Researcher: How does a small helical binder cover an oily patch while satisfying the arginines and threonines around it? That is the problem on dual specificity protein phosphatase 22-B-like isoform X2, from Aphidini aphids.

Target: MDKVIPGLFIGSFRDSKDFAQLESNQITHIISILDAPKKIYQDKKYLCIEAIDSPEQNLIQYFQTCNDFIHKARLKNQNVLIHCLAGMSRSVTIAAAYIMSATTIKLKHVLRLLKACRSISSPNEGFNKQLQYYECNYLLEVGVHHRKKEQD

Starting binder, 66 residues: DLELAFYQIYLKFMSFGPGINKMFKRWEKVFKKNKKALKRFLKLYKENKPTTPEEVDKLFEEALKN

Predicted starting complex, target first:
Amino acid sequence: MDKVIPGLFIGSFRDSKDFAQLESNQITHIISILDAPKKIYQDKKYLCIEAIDSPEQNLIQYFQTCNDFIHKARLKNQNVLIHCLAGMSRSVTIAAAYIMSATTIKLKHVLRLLKACRSISSPNEGFNKQLQYYECNYLLEVGVHHRKKEQD
Amino acid sequence: DLELAFYQIYLKFMSFGPGINKMFKRWEKVFKKNKKALKRFLKLYKENKPTTPEEVDKLFEEALKN
Repeated sequence: MDKVIPGLFIGSFRDSKDFAQLESNQITHIISILDAPKKIYQDKKYLCIEAIDSPEQNLIQYFQTCNDFIHKARLKNQNVLIHCLAGMSRSVTIAAAYIMSATTIKLKHVLRLLKACRSISSPNEGFNKQLQYYECNYLLEVGVHHRKKEQD
Repeated sequence: DLELAFYQIYLKFMSFGPGINKMFKRWEKVFKKNKKALKRFLKLYKENKPTTPEEVDKLFEEALKN
């Protein structure tokens, strides 16, 4: 699994089952994005999302829920793994949405940053369009924010 | 890639609170117009290895002075 920001990691389904990696990276929170996601470790907090790696799959409906799950954990200095099957498309898309929501960084640069941390990062065409839509319609209209979740 | 390095630093400090986004947005605007200052900042960052937002902000100011 690869660290993309402090407290946030991206990986594969194999990484999510690898107890040695989970422990060495101090993962306490897992977002699992699979066709049939299941909680594996009872001592970890899970957010399970049933989704396929297809351009027609709606992921934007999950961005706010995932953002809240990630941000709440990171504010408590807890570590989050986002994984799908290969850690290439679904998990990268969810991580990109979070970074755009938590910072002022534009999508173009966020995708370059994720590619630098994890070279196989490649959201499918539909997910790229959903990320562009999110940037233009949710972030620009209401300004930069993860709602100022820290309450200033 | 100078821009990539700038954003990697931004992500490293994003956990220090809401003022970080404003600080890096201001410097992003400056460095769009002054790539020489950006290159100087990245050199200063590597040399000084700052650990606080206040230290980073001082290096931004120093990079503008030439």

Modeller: Every structure and binding effect here comes from computation, not measurement. The binder's first helix lays Leu4, Tyr7, Leu11 and Met14 across a patch including the target's Ile5, Ile105 and Leu113. Its second helix meets the target's Ala102 to Thr104.

Researcher: Does glutamate in place of the binder's Gly19 disrupt association?

Modeller: Yes, predicted association is disrupted. This second-helix glycine has no steady target contact, and the variant has no reliable docking, so contacts don't explain the loss.

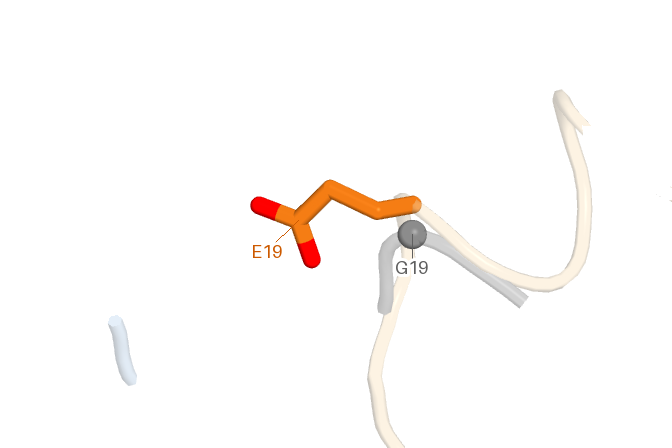
Glutamate in place of Gly19, with no target residue nearby; close-ups show old side chains gray, new ones orange and target residues blue. Here and below, any dashes link polar atoms that lie close in one sampled model; the text goes by what most predictions agree on, which may be fewer bonds.

Researcher: Phenylalanine in place of both Tyr7 and Leu11: stronger binder, weaker, or no change?

Modeller: Much weaker, as predicted. Both residues normally rest on the target's Ile105 and Leu113, but the variant finds no dependable pose. The missing hydroxyl or the added bulk could be responsible.

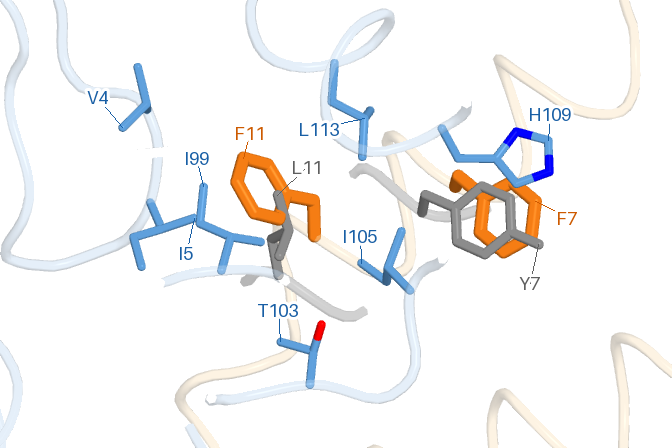
Phenylalanine in place of Tyr7 and Leu11, by target Ile5, Ile105, His109 and Leu113.

Researcher: Is phenylalanine in place of Trp27 likely to harm binding?

Modeller: No, it is predicted to help, and enters the working design. Neither ring steadily touches the target, and the binder's Lys25 loosens from target Thr104. Contacts don't explain the gain; internal packing might.

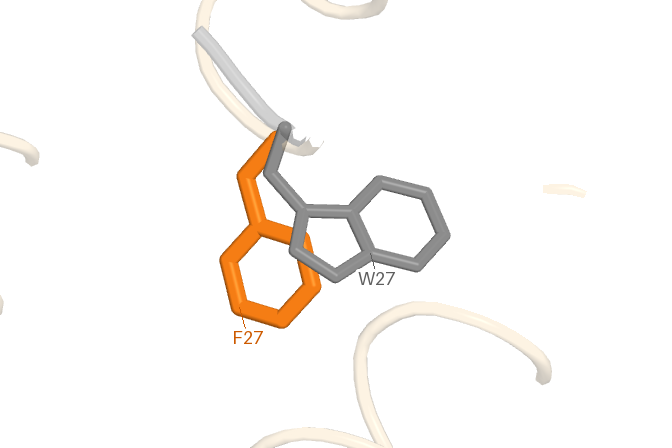
Phenylalanine in place of Trp27, with no target residue nearby.

Researcher: Do aspartate in place of Ser15 and glutamate in place of Gly19 disrupt association?

Modeller: No, predicted association is promoted, and both are kept. Serine's hydrogen bond to target Arg74 becomes a salt bridge, while Glu19 only grazes target Gln151. Since Glu19 alone hurt earlier, the charge pair is the likelier explanation, though it isn't isolated.

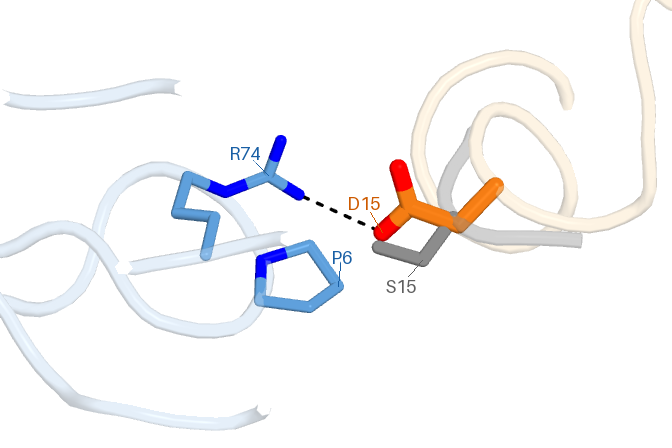
Aspartate in place of Ser15, by target Pro6 and Arg74.

Researcher: How would you class phenylalanine in place of Leu11 alone?

Modeller: A much weaker binder in prediction. Leucine nestles among the target's Ile5, Ile105 and Leu113; phenylalanine yields no trustworthy pose. The rigid ring probably overfills that space, which could also account for the second round.

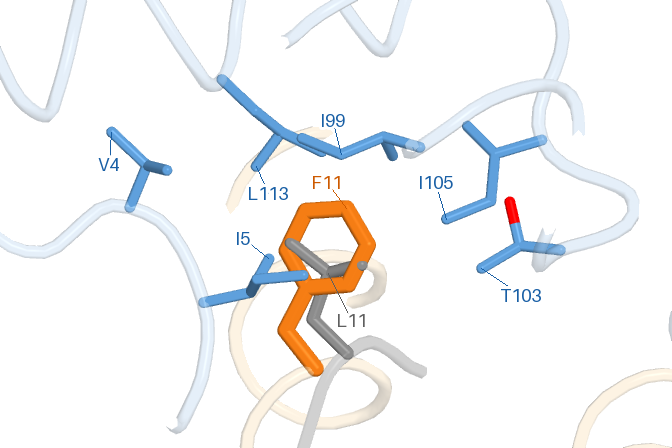
Phenylalanine in place of Leu11, by target Ile5, Ile105 and Leu113.

Researcher: Is glutamine in place of Asn66 harmful?

Modeller: No, it is predicted to be about neutral, and isn't kept. Neither amide at the binder's tail holds onto the target.

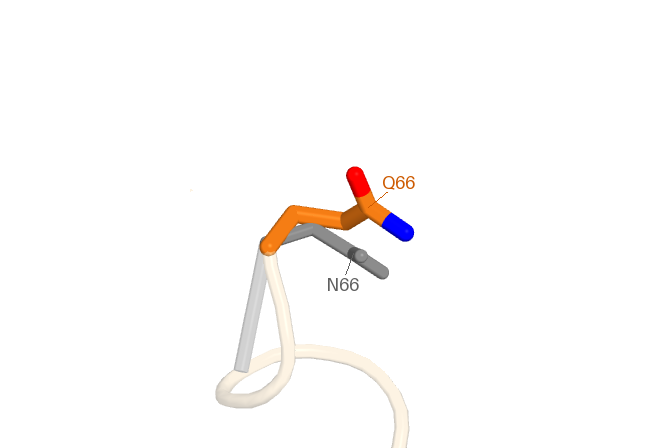
Glutamine in place of Asn66, with no target residue nearby.

Researcher: Take tyrosine in place of Asp1, aspartate in place of Glu3, tryptophan in place of Tyr7 and alanine in place of Asp15. Is association disrupted?

Modeller: Yes, severely in the model, with no credible pose. The swaps remove acids paired with target Arg112 and Arg74, shorten another that reaches Arg112, and enlarge the ring against target His109. Their shares can't be separated.

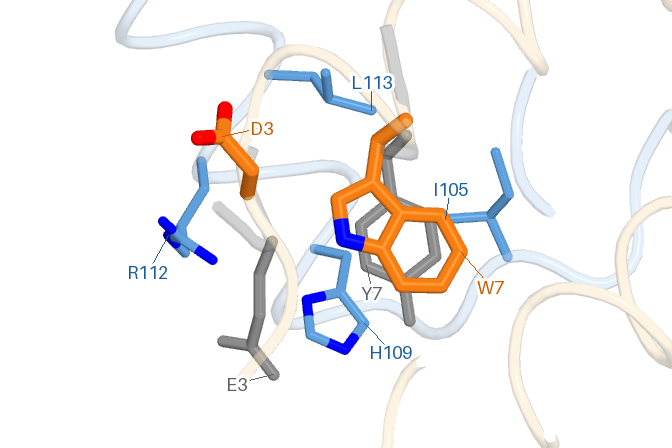
Tryptophan in place of Tyr7 and aspartate in place of Glu3, by target His109, Arg112 and Leu113.

Researcher: Glutamine in place of Glu3 with asparagine in place of Asp15: stronger, weaker or unchanged?

Modeller: Predicted weaker. Gln3 merely brushes target His109 and Arg112, and Asn15 keeps only a hydrogen bond to target Arg74. The binder's Asn21 also slips off target Thr104. These amides resemble the acids in shape, suggesting that charge matters at one or both positions.

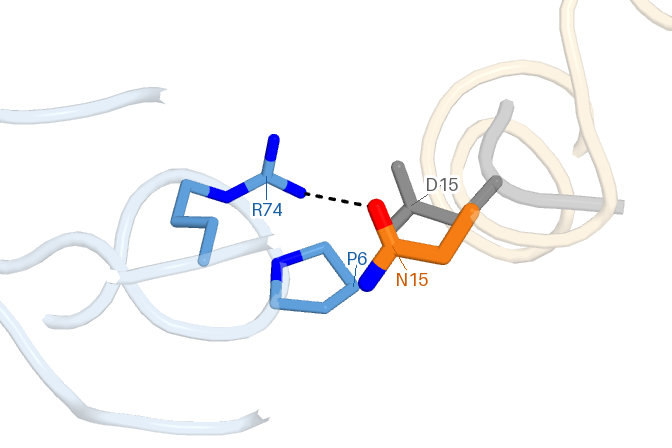
Asparagine in place of Asp15, by target Pro6 and Arg74.

Researcher: Would aspartate in place of Asn34 with glutamine in place of Asn66 hurt?

Modeller: No, predicted binding is about the same, so the working design stands. Both loop positions lack steady target contacts before and after.

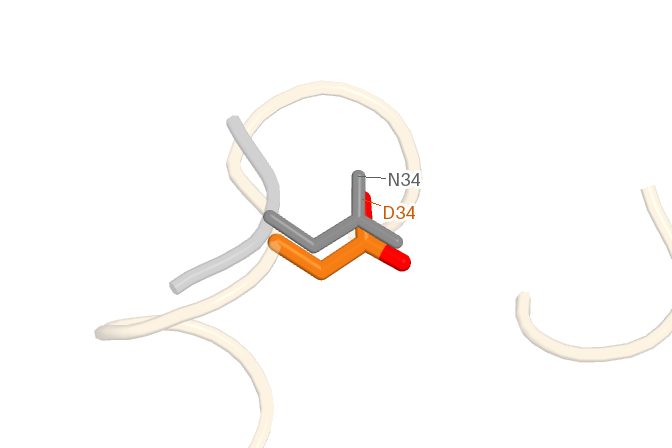
Aspartate in place of Asn34, with no target residue nearby.

Researcher: Consider isoleucine in place of Leu11, valine in place of Ile20, tyrosine in place of Lys25 and glutamine in place of Asn66. Do they disrupt association?

Modeller: No, modelled association improves, and all four carry forward. Ile11 keeps leucine's partners. Where lysine skimmed target Thr104, Tyr25 lies against it and target Val142, although the binder's Asn21 loses its Thr104 contact. Val20 and Gln66 make no lasting contact. The ring's broader coverage or isoleucine's shape may help, but neither is isolated.

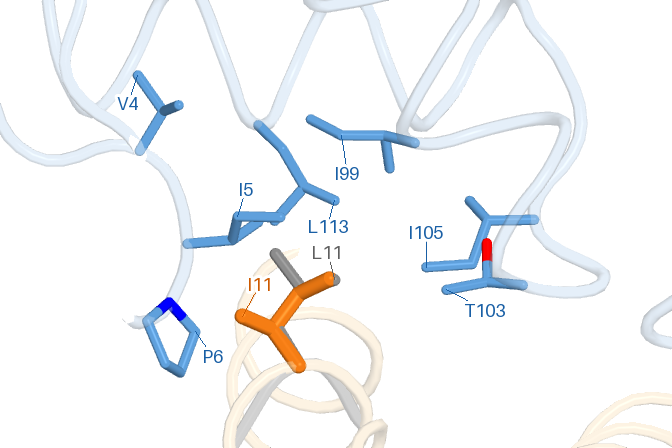
Isoleucine in place of Leu11, by target Ile5, Ile105 and Leu113.

Researcher: Where do phenylalanine in place of Tyr7 and leucine in place of Tyr10 fall?

Modeller: Far weaker, by prediction. Both retain their packing, but the hydrogen bonds vanish: Tyr7's to target His109, and Tyr10's to target Thr104, including its backbone. The binder's Ile11 also leaves target Leu113, and Asn21 loses its bond to target Ala102. Oily contact alone seems insufficient here.

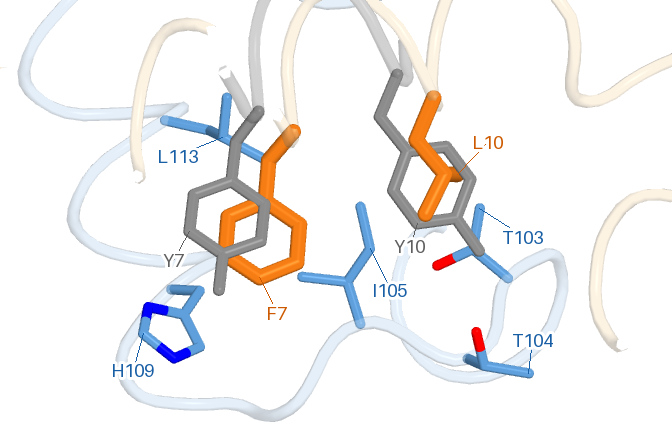
Phenylalanine in place of Tyr7 and leucine in place of Tyr10, by target Thr104, Ile105 and His109.

Researcher: Is it harmful to put alanine in place of Glu3, histidine in place of Tyr7, glycine in place of Tyr10 and tryptophan in place of Asn21?

Modeller: Yes, very harmful to predicted binding, and no convincing complex emerges. A salt bridge, both tyrosines and the amide bonded to target Ala102's backbone go together. Glycine may also destabilize the helix.

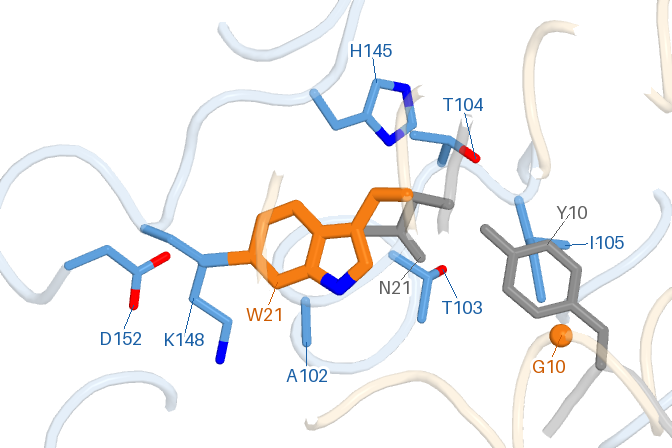
Tryptophan in place of Asn21 and glycine in place of Tyr10, by target Ala102, Thr103, Thr104 and Ile105.

Researcher: Do glutamate in place of Asp1, arginine in place of Tyr10, methionine in place of Ile11 and threonine in place of Asn21 disrupt association?

Modeller: Yes, predicted association drops sharply, and placement is uncertain. Arginine would bring charge against target Ile105, and threonine may not reach target Ala102, but no single swap can be blamed.

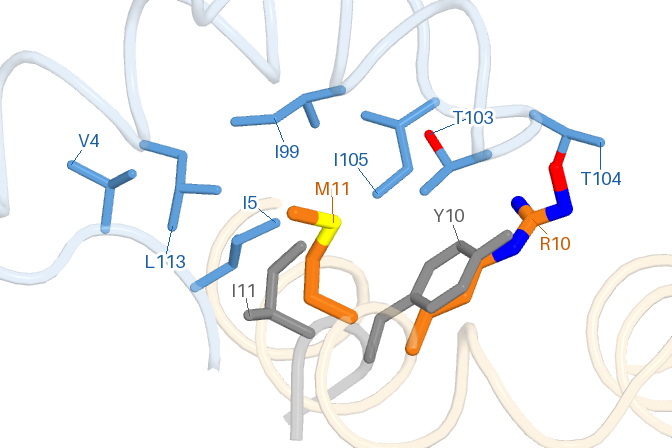
Methionine in place of Ile11 and arginine in place of Tyr10, by target Ile5, Thr104 and Ile105.

Researcher: How would you sort lysine in place of Tyr7, alanine in place of Tyr10, leucine in place of Ile11 and lysine in place of Tyr25?

Modeller: As a far weaker predicted binder, without a settled pose. Three rings that cover the target's Thr104, Ile105, Leu113 and Val142 disappear, plausibly taking too much packing and hydrogen bonding with them.

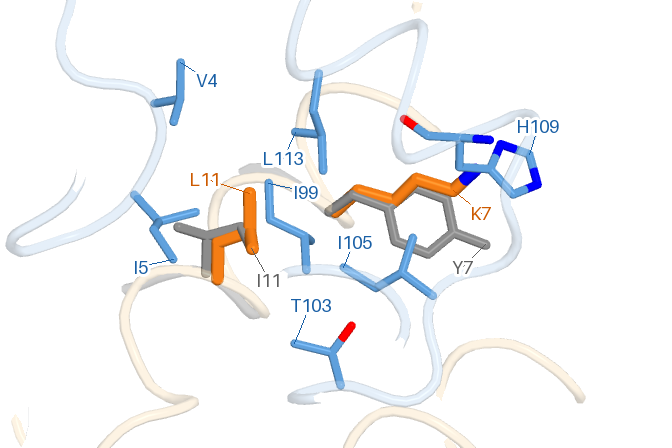
Leucine in place of Ile11 and lysine in place of Tyr7, laid onto the earlier pose by target Ile5, Ile105 and His109.

Researcher: Is leucine in place of Ile11 with lysine in place of Glu28 likely to hurt?

Modeller: Yes, the predicted harm is large. Leucine touches the same target residues as isoleucine, and position 28 loses only a faint contact with target His109, so contacts explain little. Leucine served in earlier designs, which casts suspicion on the charge reversal without proving it responsible.

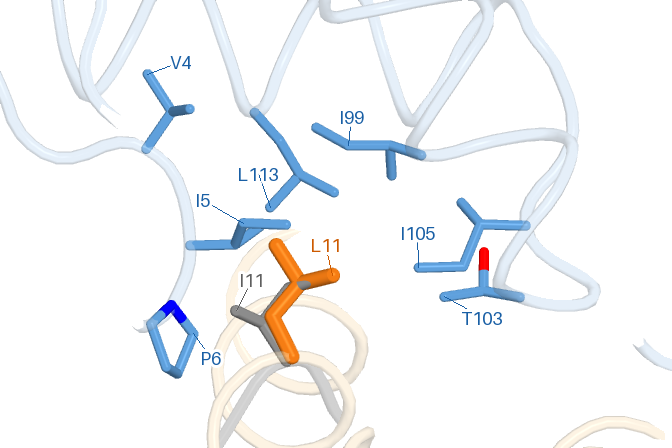
Leucine in place of Ile11, by target Ile5, Ile105 and Leu113.

Researcher: Does lysine in place of Tyr7 alone disrupt association?

Modeller: Yes, drastically in the prediction, leaving no reliable pose. Tyrosine covers target Ile105 and Leu113 and hydrogen bonds to target His109. Lysine lacks that flat surface and would bring positive charge near target Arg112.

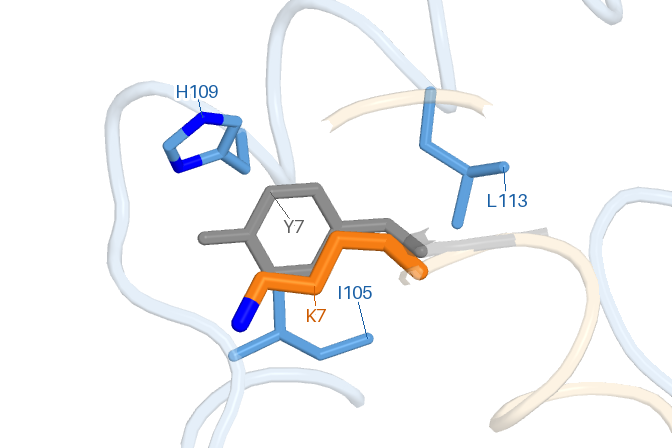
Lysine in place of Tyr7, by target Ile105, His109 and Leu113.

Researcher: Which design is best overall?

Modeller: The working design from round ten: DLELAFYQIYIKFMDFGPEVNKMFYRFEKVFKKNKKALKRFLKLYKENKPTTPEEVDKLFEEALKQ

It carries Ile11, Asp15, Glu19, Val20, Tyr25, Phe27 and Gln66. It is predicted to bind far better than the start, with a confidently modelled interface.

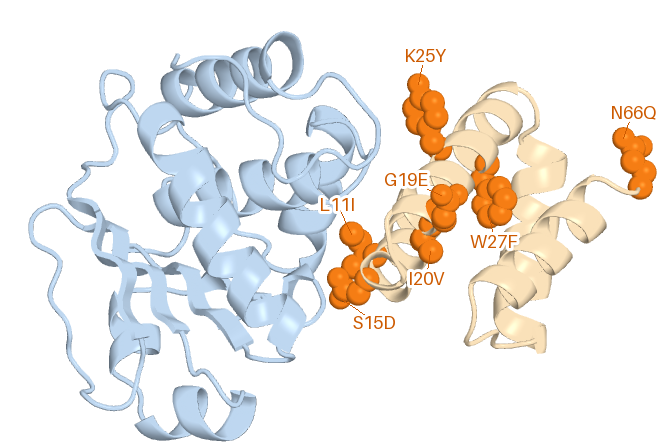
The final complex, target pale blue and binder pale orange, with side chains changed from the start as orange spheres.

Researcher: What does this target want from a binder?

Modeller: The predictions favor an oily center, with aliphatic Ile11 against the target's Ile5, Ile105 and Leu113, flanked by the binder's Leu4 and Met14, both unvaried. They favor tyrosines at binder positions 7 and 10, which pack while hydrogen bonding to target His109 and Thr104. At the rim they favor acids: Asp1 and Glu3 for target Arg112, and Asp15 for target Arg74. The second helix adds Asn21's amide at target Ala102's backbone and Tyr25's ring over target Thr104 and Val142.

The clearest things to avoid are phenylalanine at binder position 11 and lysine at 7. Combined swaps also caution against losing the tyrosine hydroxyls, neutralizing the rim acids or placing lysine at 28.